# Binder substitutions against an anti-sigma factor antagonist

The target was an anti-sigma factor antagonist from Actinomycetes.

Target sequence: MHEASVDTNDDGALRVTLRGEIDFTNSTEIHKIITDAVSERRPAAVRVDLAGVTFMDSTGIGVLVDAMRVALAAQADFRVENPTRRMLDQLRTTGLLTAFGLE

Starting minibinder sequence: MDELEELFEEIQEEVEEVDQDSETVEKLQSYYERMLDSLKDLIRFLKENAGGNPELKRQIDPLYKYYKAFRKQYRRIIRSIERRRR

Computed backbone of the complex, before any changes:
Amino acid sequence: MHEASVDTNDDGALRVTLRGEIDFTNSTEIHKIITDAVSERRPAAVRVDLAGVTFMDSTGIGVLVDAMRVALAAQADFRVENPTRRMLDQLRTTGLLTAFGLE
Amino acid sequence: MDELEELFEEIQEEVEEVDQDSETVEKLQSYYERMLDSLKDLIRFLKENAGGNPELKRQIDPLYKYYKAFRKQYRRIIRSIERRRR
Repeated sequence: MHEASVDTNDDGALRVTLRGEIDFTNSTEIHKIITDAVSERRPAAVRVDLAGVTFMDSTGIGVLVDAMRVALAAQADFRVENPTRRMLDQLRTTGLLTAFGLE
Repeated sequence: MDELEELFEEIQEEVEEVDQDSETVEKLQSYYERMLDSLKDLIRFLKENAGGNPELKRQIDPLYKYYKAFRKQYRRIIRSIERRRR
């Protein structure tokens, strides 16, 4: 799907690239993409790249929480990368910046 | 806390917008219920496995506060949907 893609980079980290608007209409499929990739590839780290995300609602926050849960349960490091200023402000209101590696 | 309330007001607006389509409402409810389960599982995992890592230990309180606030607001939304369907 065009809102999400996964790739394994040179160091064995799984990069999850999110794009566009992340909301309840696509959150379940994004969950599946991430969960399947972690299970199949067993990466040492999961990094969720938000540079291309233009909008995220509460279900998008849930995607990030679940990605963290899946990564940590598989003994992988987890962080969120490249939020836009709007995304960073939204994530700050959740109180989850530290959990996501953003402060 | 006020910042979390703003986020949860957004959830309320989303549910009100989809209230006219029962299939969409069921999907939304299922998604939020899975999200609550995921938060609970993450908090439990951290409590059981963060023993030697202070950075992971620091995540527990913010996640737990978020979980409680989200659970409270989600229950309000579900009760509102149930009242409107009567």

Nothing was measured: every structure was predicted, and every outcome was judged by a computed score.

## The N-terminal loop and the helical face

In round 1, Glu3Ala was predicted to be helpful, and the variant became the incumbent, the design on which further substitutions were made. Both side chains lay against target Thr93 from the binder's N-terminal loop, so that contact apparently needed neither length nor charge. The contacts did not explain the gain.

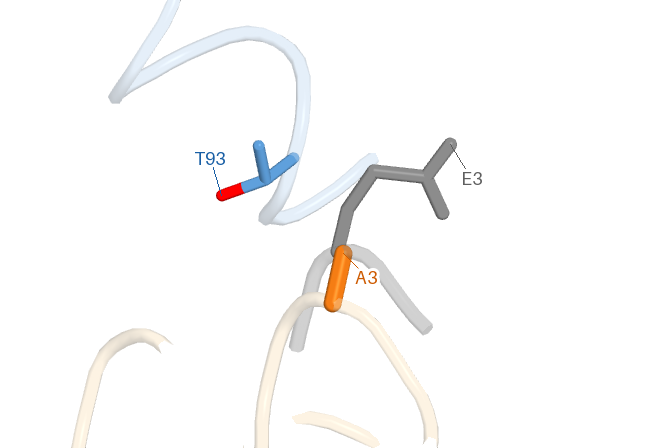
Glu3Ala beside target Thr93, with the old side chain gray, the new one orange and the target blue. In every panel, a dashed line is a polar contact in that particular model; the text goes by what most predictions agree on, which may be fewer bonds.

Round 2 combined Ala3Val, Thr24Val and Leu42Ile, and was inferior by the score. In the binder's first helix, Val24 settled against target Phe24, while Ile42 added target Val65, Met68 and Leu72 to leucine's contact with Arg69. More nonpolar contact was not enough to displace the incumbent.

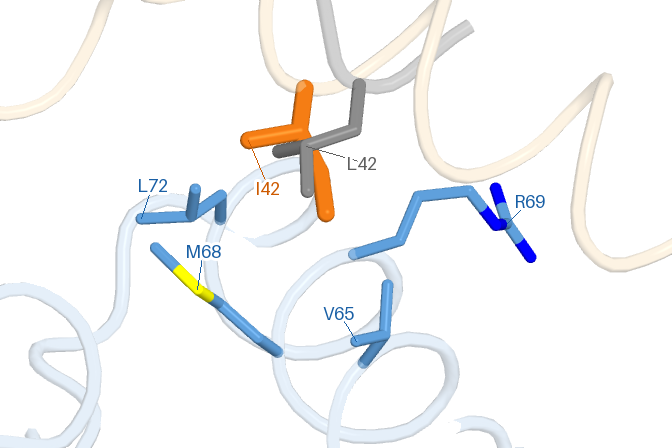
Leu42Ile among target Val65, Met68, Arg69 and Leu72.

Leu28Tyr, Tyr31Met and Leu42Thr, in round 3, were predicted to be severely damaging. The original first-helix residues had covered target Phe24, Ser27, Thr59 and Arg69, with binder Tyr31 hydrogen-bonding to the Thr59 backbone. The variant could not be placed reliably, and no single substitution could be blamed.

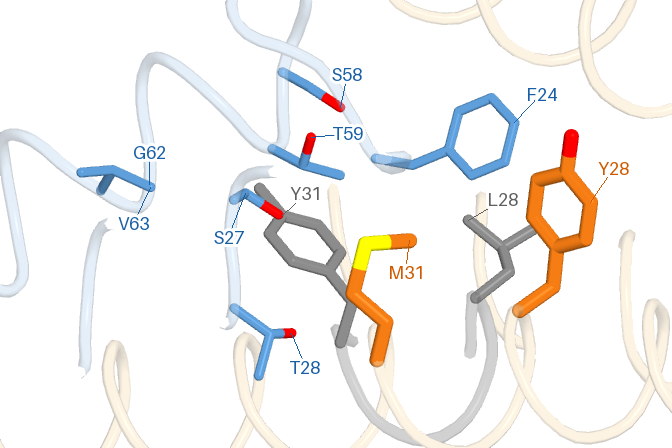
Tyr31Met and Leu28Tyr near target Phe24, Ser27 and Thr59.

With Met35Ile and Gln59Glu, the round 4 design was predicted to bind more tightly and became the incumbent. Binder Ile35 stayed on target Gly62 but no longer reached Asp66, while Glu59, in the second helix, touched target Thr98 as well as Ala99. Binder Val18 and Thr24 also closed on target Phe24. Either substitution may have improved the fit.

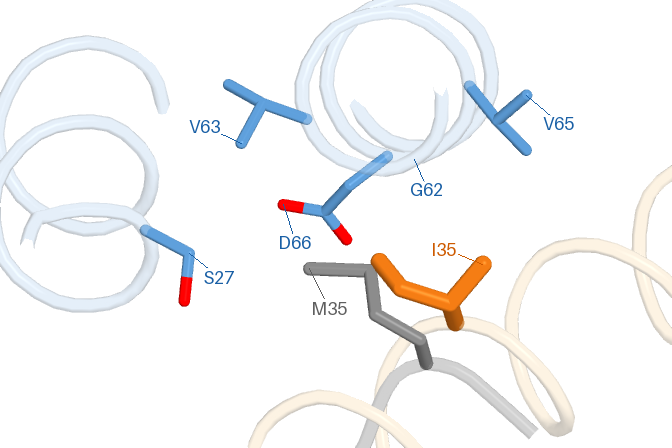
Met35Ile beside target Gly62, Val65 and Asp66.

Round 5 tried Glu10Asp, Tyr31Lys and Glu59Leu, which were far inferior by the score. No dependable pose emerged. Binder Tyr31 had lain against target Phe24, Ser27, Thr59 and Gly62, so burying a charge there was a plausible cause, though it was not isolated.

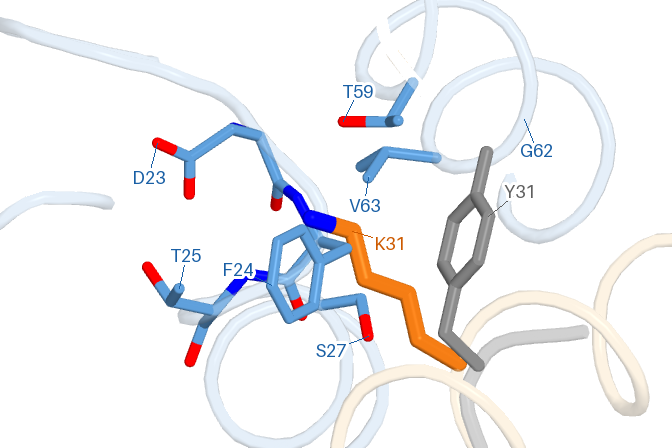
Tyr31Lys, laid onto the earlier pose, near target Phe24, Ser27 and Thr59.

## The rim and the patch around target Ile61

Asp37Glu, in round 6, was predicted to be harmless but was not kept. Neither acid at this first-helix position held a lasting contact with the target, consistent with the lack of change.

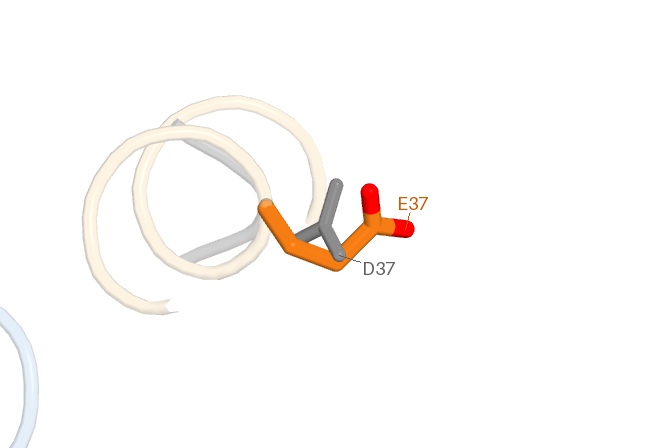
Asp37Glu, with no target residue near enough to draw.

In round 7, Tyr66Phe was predicted to be harmful. Both rings reached from the second helix to target Ile61, Thr94 and Leu96. The hydroxyl seemed useful in this design, although the contacts did not show why.

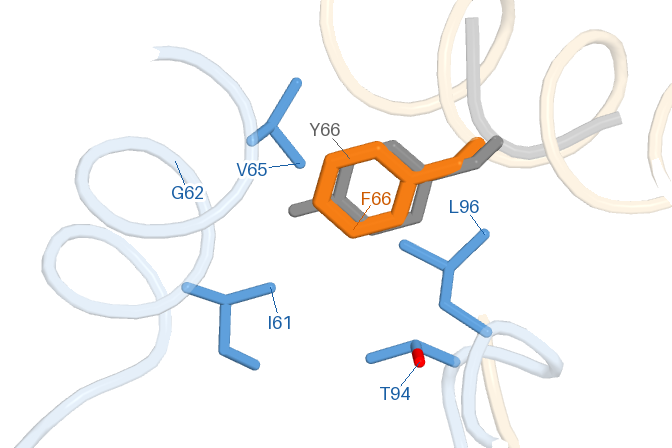
Tyr66Phe against target Ile61, Thr94 and Leu96.

Round 8's Ile11Val was predicted to be tolerated, and the incumbent stood. The shorter loop residue still met target Ser58, and binder Leu7 left target Ile61 at no evident cost.

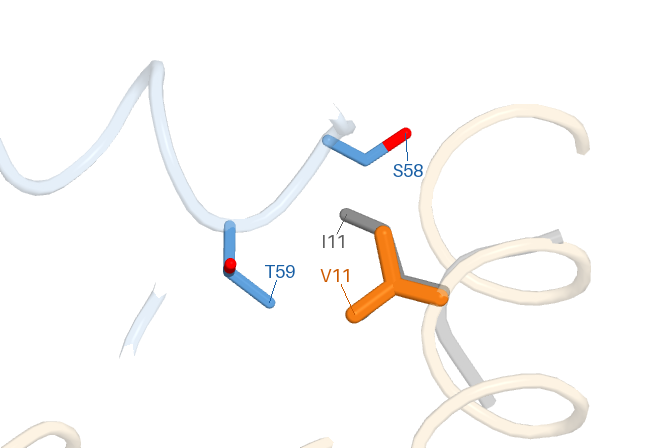
Ile11Val beside target Ser58 and Thr59.

Tyr32Phe and Phe45Tyr left the score about level in round 9 and were not carried forward. In the first helix, neither ring at position 32 engaged the target steadily. Binder Tyr45 gained target Leu72, while binder Tyr66 lost target Ile61.

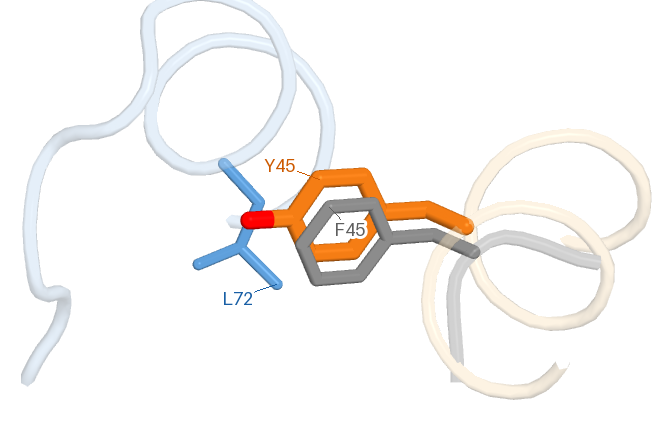
Phe45Tyr next to target Leu72.

Round 10 paired Leu7Ile with Ile35Gln, and the variant was predicted to bind more weakly. Binder Leu7 had rested on target Ile61, whereas isoleucine only grazed Thr93. Binder Gln35 kept the contact with target Gly62, but Val18 and Tyr31 each lost some packing. The two effects could not be separated.

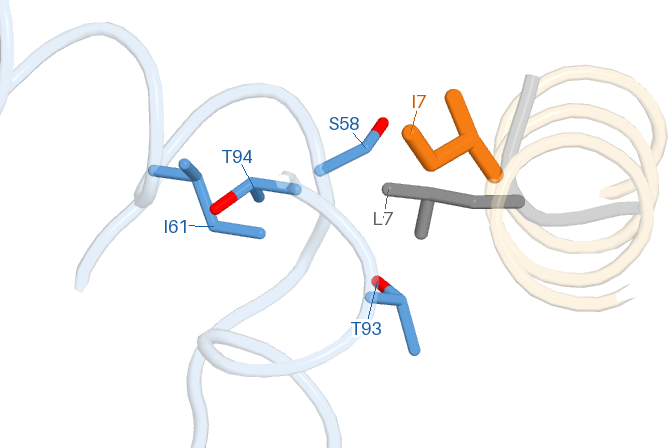
Leu7Ile near target Ile61 and Thr93.

In round 11, Leu7Asp and Val18Asn were predicted to be very harmful. The pose shifted as binder Asp7 left target Ile61 for Asp57 and Ser58, and binder Asn18 lost valine's hold on target Phe24. A new hydrogen bond to the Ser58 backbone apparently could not repay the loss of nonpolar packing by the loop.

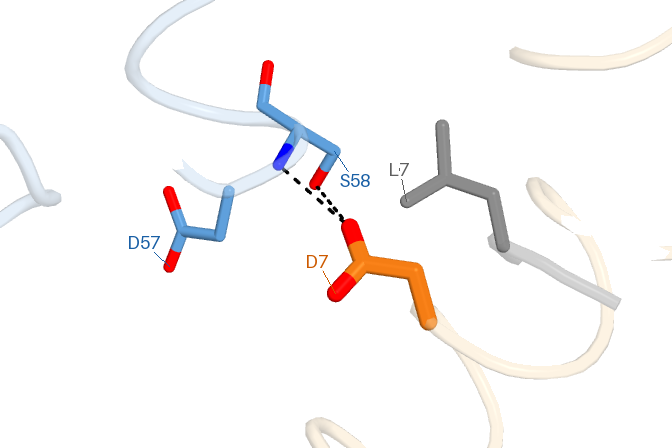
Leu7Asp near target Asp57 and Ser58, with the old binder laid onto the new pose.

Leu7Pro, Ile35Gln and Tyr66Phe were together superior by the score in round 12, giving a new incumbent. Binder Pro7 had no stable contact, and Gln35 stayed on target Gly62. Binder Phe66 kept target Ile61 and exchanged Thr94 and Leu96 for Gly62 and Val65, while binder Ser38 gained a hydrogen bond to target Arg69. Tyr66Phe had lost alone and Ile35Gln in a pair, so context mattered; proline may have helped by restricting the loop's backbone.

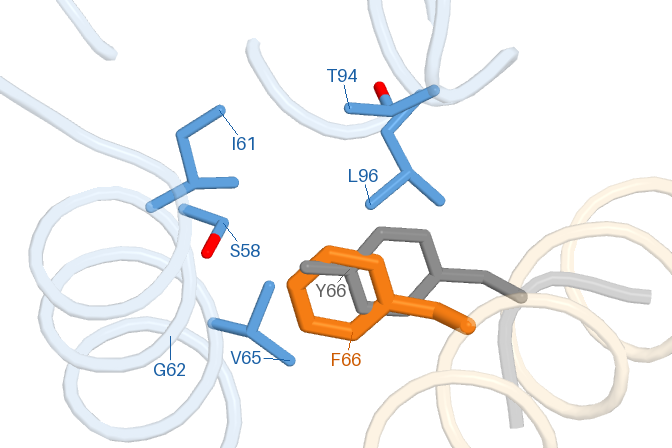
Tyr66Phe among target Ile61, Gly62 and Val65.

## The charged flanks

Round 13 introduced Glu14Lys, Tyr31Leu and Asp41Glu, which were predicted to be advantageous and entered the incumbent. In a shifted pose, the previously unengaged loop position 14 formed salt bridges with target Glu21 and Asp23 and lay against Phe24 and Phe55. Binder Glu41 bridged to target Arg69, which the shorter aspartate had scarcely reached. Binder Leu31 kept tyrosine's packing on target Phe24, Ser27 and Thr59 without its hydrogen bond. Charge matching was a likely contributor, though no substitution was tested alone.

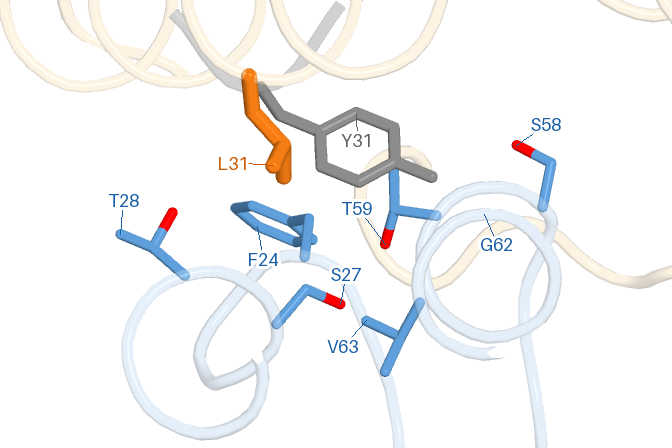
Tyr31Leu against target Phe24, Ser27 and Thr59.

Glu41Lys alone, in round 14, was predicted to be severely damaging. The first-helix glutamate had paired with target Arg69, and the lysine variant had no trustworthy pose. Replacing attraction with repulsion was the simplest reading.

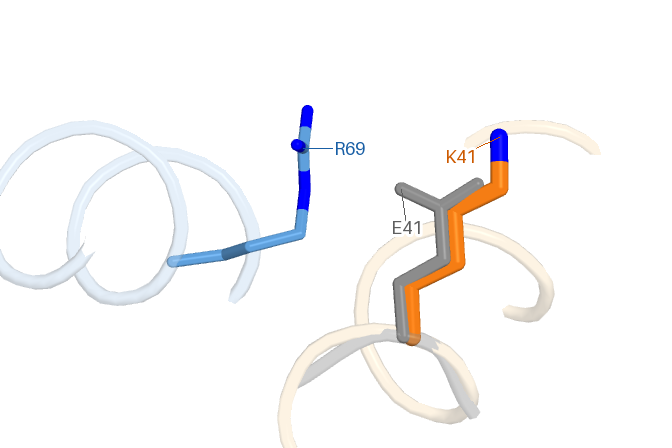
Glu41Lys, laid onto the earlier pose, beside target Arg69.

Round 15 brought Pro7Arg, Glu13Lys and Ser38Glu, and was far inferior by the score. Binder Glu13 had hydrogen-bonded to target Ser58 despite nearby Asp57, and binder Ser38 to target Asp66 and Arg69. An acid beside Asp66 may have been repelled, but the variant's uncertain placement left the cause open.

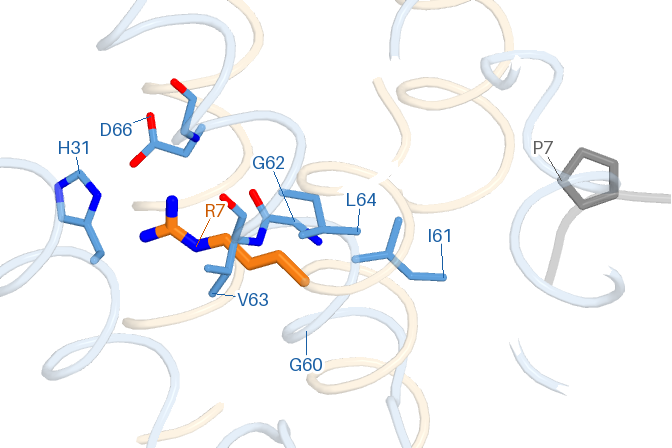
Pro7Arg, laid onto the earlier pose, near target Ile61, Gly62 and Asp66.

## The surface around target Ser58 and the adjoining helix

In round 16, Pro7Ile with Val18Leu was predicted to weaken binding. Proline had only brushed target Thr93, whereas isoleucine met Ser58, Ile61 and Gln90. Binder Leu18 stayed on target Phe24. The new packing may have displaced the loop, since binder Gln12 lost target Phe55 and binder Glu13 lost a hydrogen bond to Ser58.

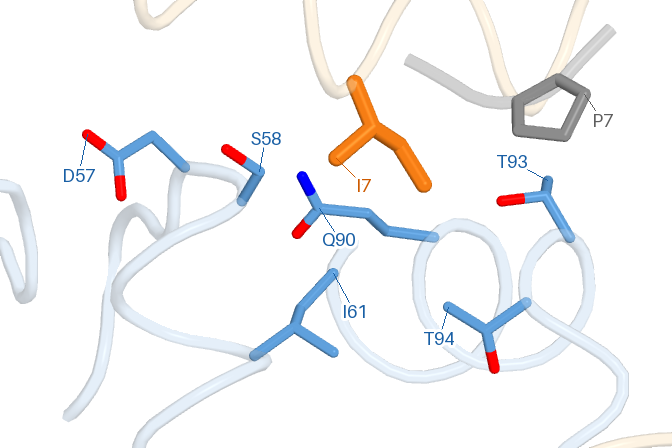
Pro7Ile near target Ser58, Ile61 and Gln90, with the old binder laid onto the new pose.

Glu5Val, Glu10Ser and Phe66Tyr were predicted to be harmful in round 17. Binder Val5 made no lasting contact, and Tyr66 kept phenylalanine's partners. Binder Ser10 took over target Phe55 from Gln12, and Glu13 again lost a bond to target Ser58. This pointed to the loop without clearing the tyrosine.

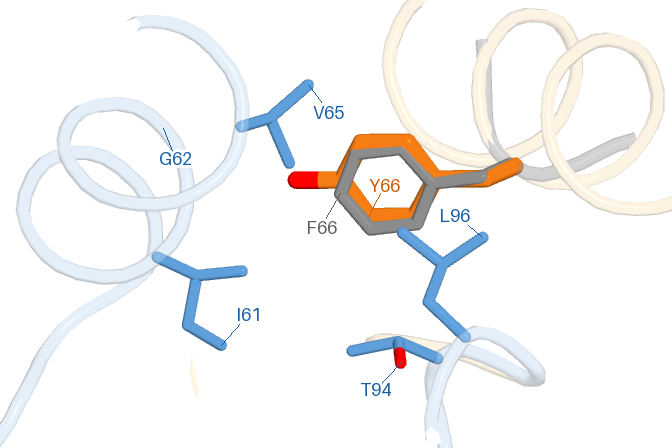
Phe66Tyr against target Ile61, Val65, Thr94 and Leu96.

The round 18 variant, with Phe8Met and Ser38Leu, was predicted to bind much more weakly. Binder Met8 gave up the ring's contact with target Ser58. Binder Leu38 touched target Asp66 and Arg69 but could not replace serine's hydrogen bonds to them. Either loss could have mattered.

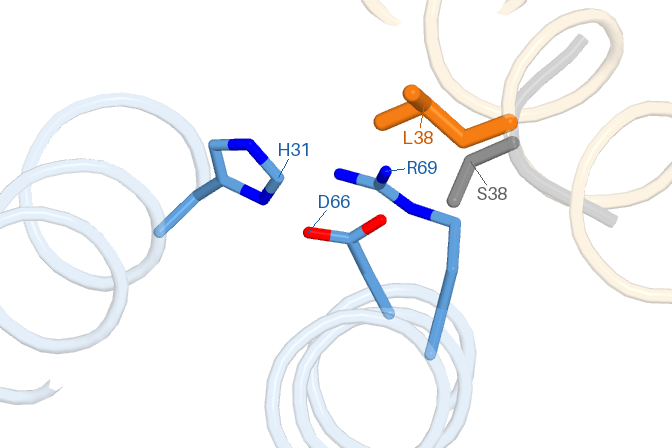
Ser38Leu beside target Asp66 and Arg69.

Round 19 tested Pro7Ile alone, and it was predicted to be strongly damaging. Isoleucine met target Ser58 and Gln90, while binder Gln12 and Glu13 lost the same contacts as in round 16. The milder loss there suggested that Val18Leu had partly compensated.

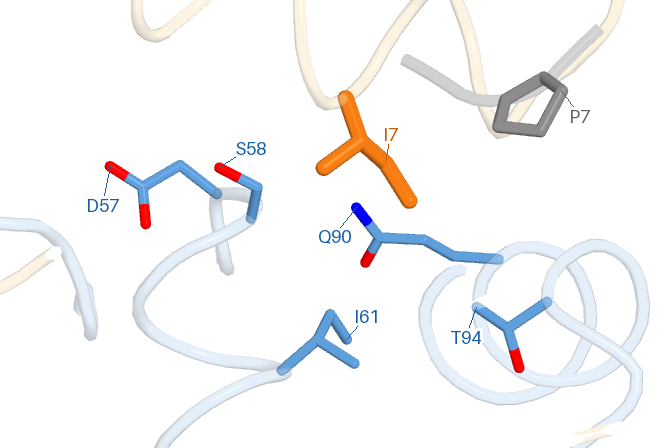
Pro7Ile near target Ser58 and Gln90, with the old binder laid onto the new pose.

## The whole interface

The best design came from round 13. It was far superior to the start by the score and had a confidently predicted interface. It carried Glu3Ala, Leu7Pro, Glu14Lys, Tyr31Leu, Met35Gln, Asp41Glu, Gln59Glu and Tyr66Phe.

Final sequence: MDALEEPFEEIQEKVEEVDQDSETVEKLQSLYERQLDSLKELIRFLKENAGGNPELKREIDPLYKFYKAFRKQYRRIIRSIERRRR

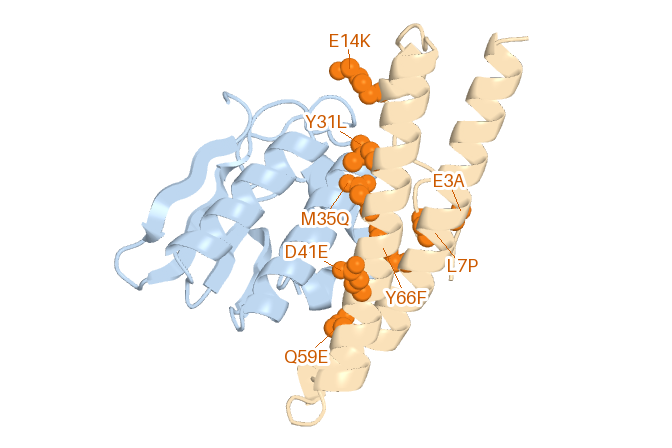
The final complex, with the target pale blue, the binder pale orange and the side chains that differ from the start as orange spheres.

The predictions favored a nonpolar center flanked by matched charges. Binder Val15, Val18, Leu28 and Leu31 gathered around target Phe24, while binder Leu39, Leu63 and Phe66 covered the patch formed by target Ile61, Val65 and Leu96. On the flanks, the preferred design had lysine at binder position 14 for target Glu21 and Asp23, glutamate at 41 for target Arg69, and a small hydrogen-bonding residue at 38 for target Asp66 and Arg69. Proline at 7, glutamine at 35 and phenylalanine at 66 were favored as a set.

The clearest things to avoid, by prediction, were lysine at binder position 41 and isoleucine in place of Pro7. Less certainly, because they came in combinations, the predictions also disfavored lysine at 31, larger residues at 38, and polar residues at 7 and 18 together. Added contact alone was an unreliable guide, especially where it cost existing hydrogen bonds.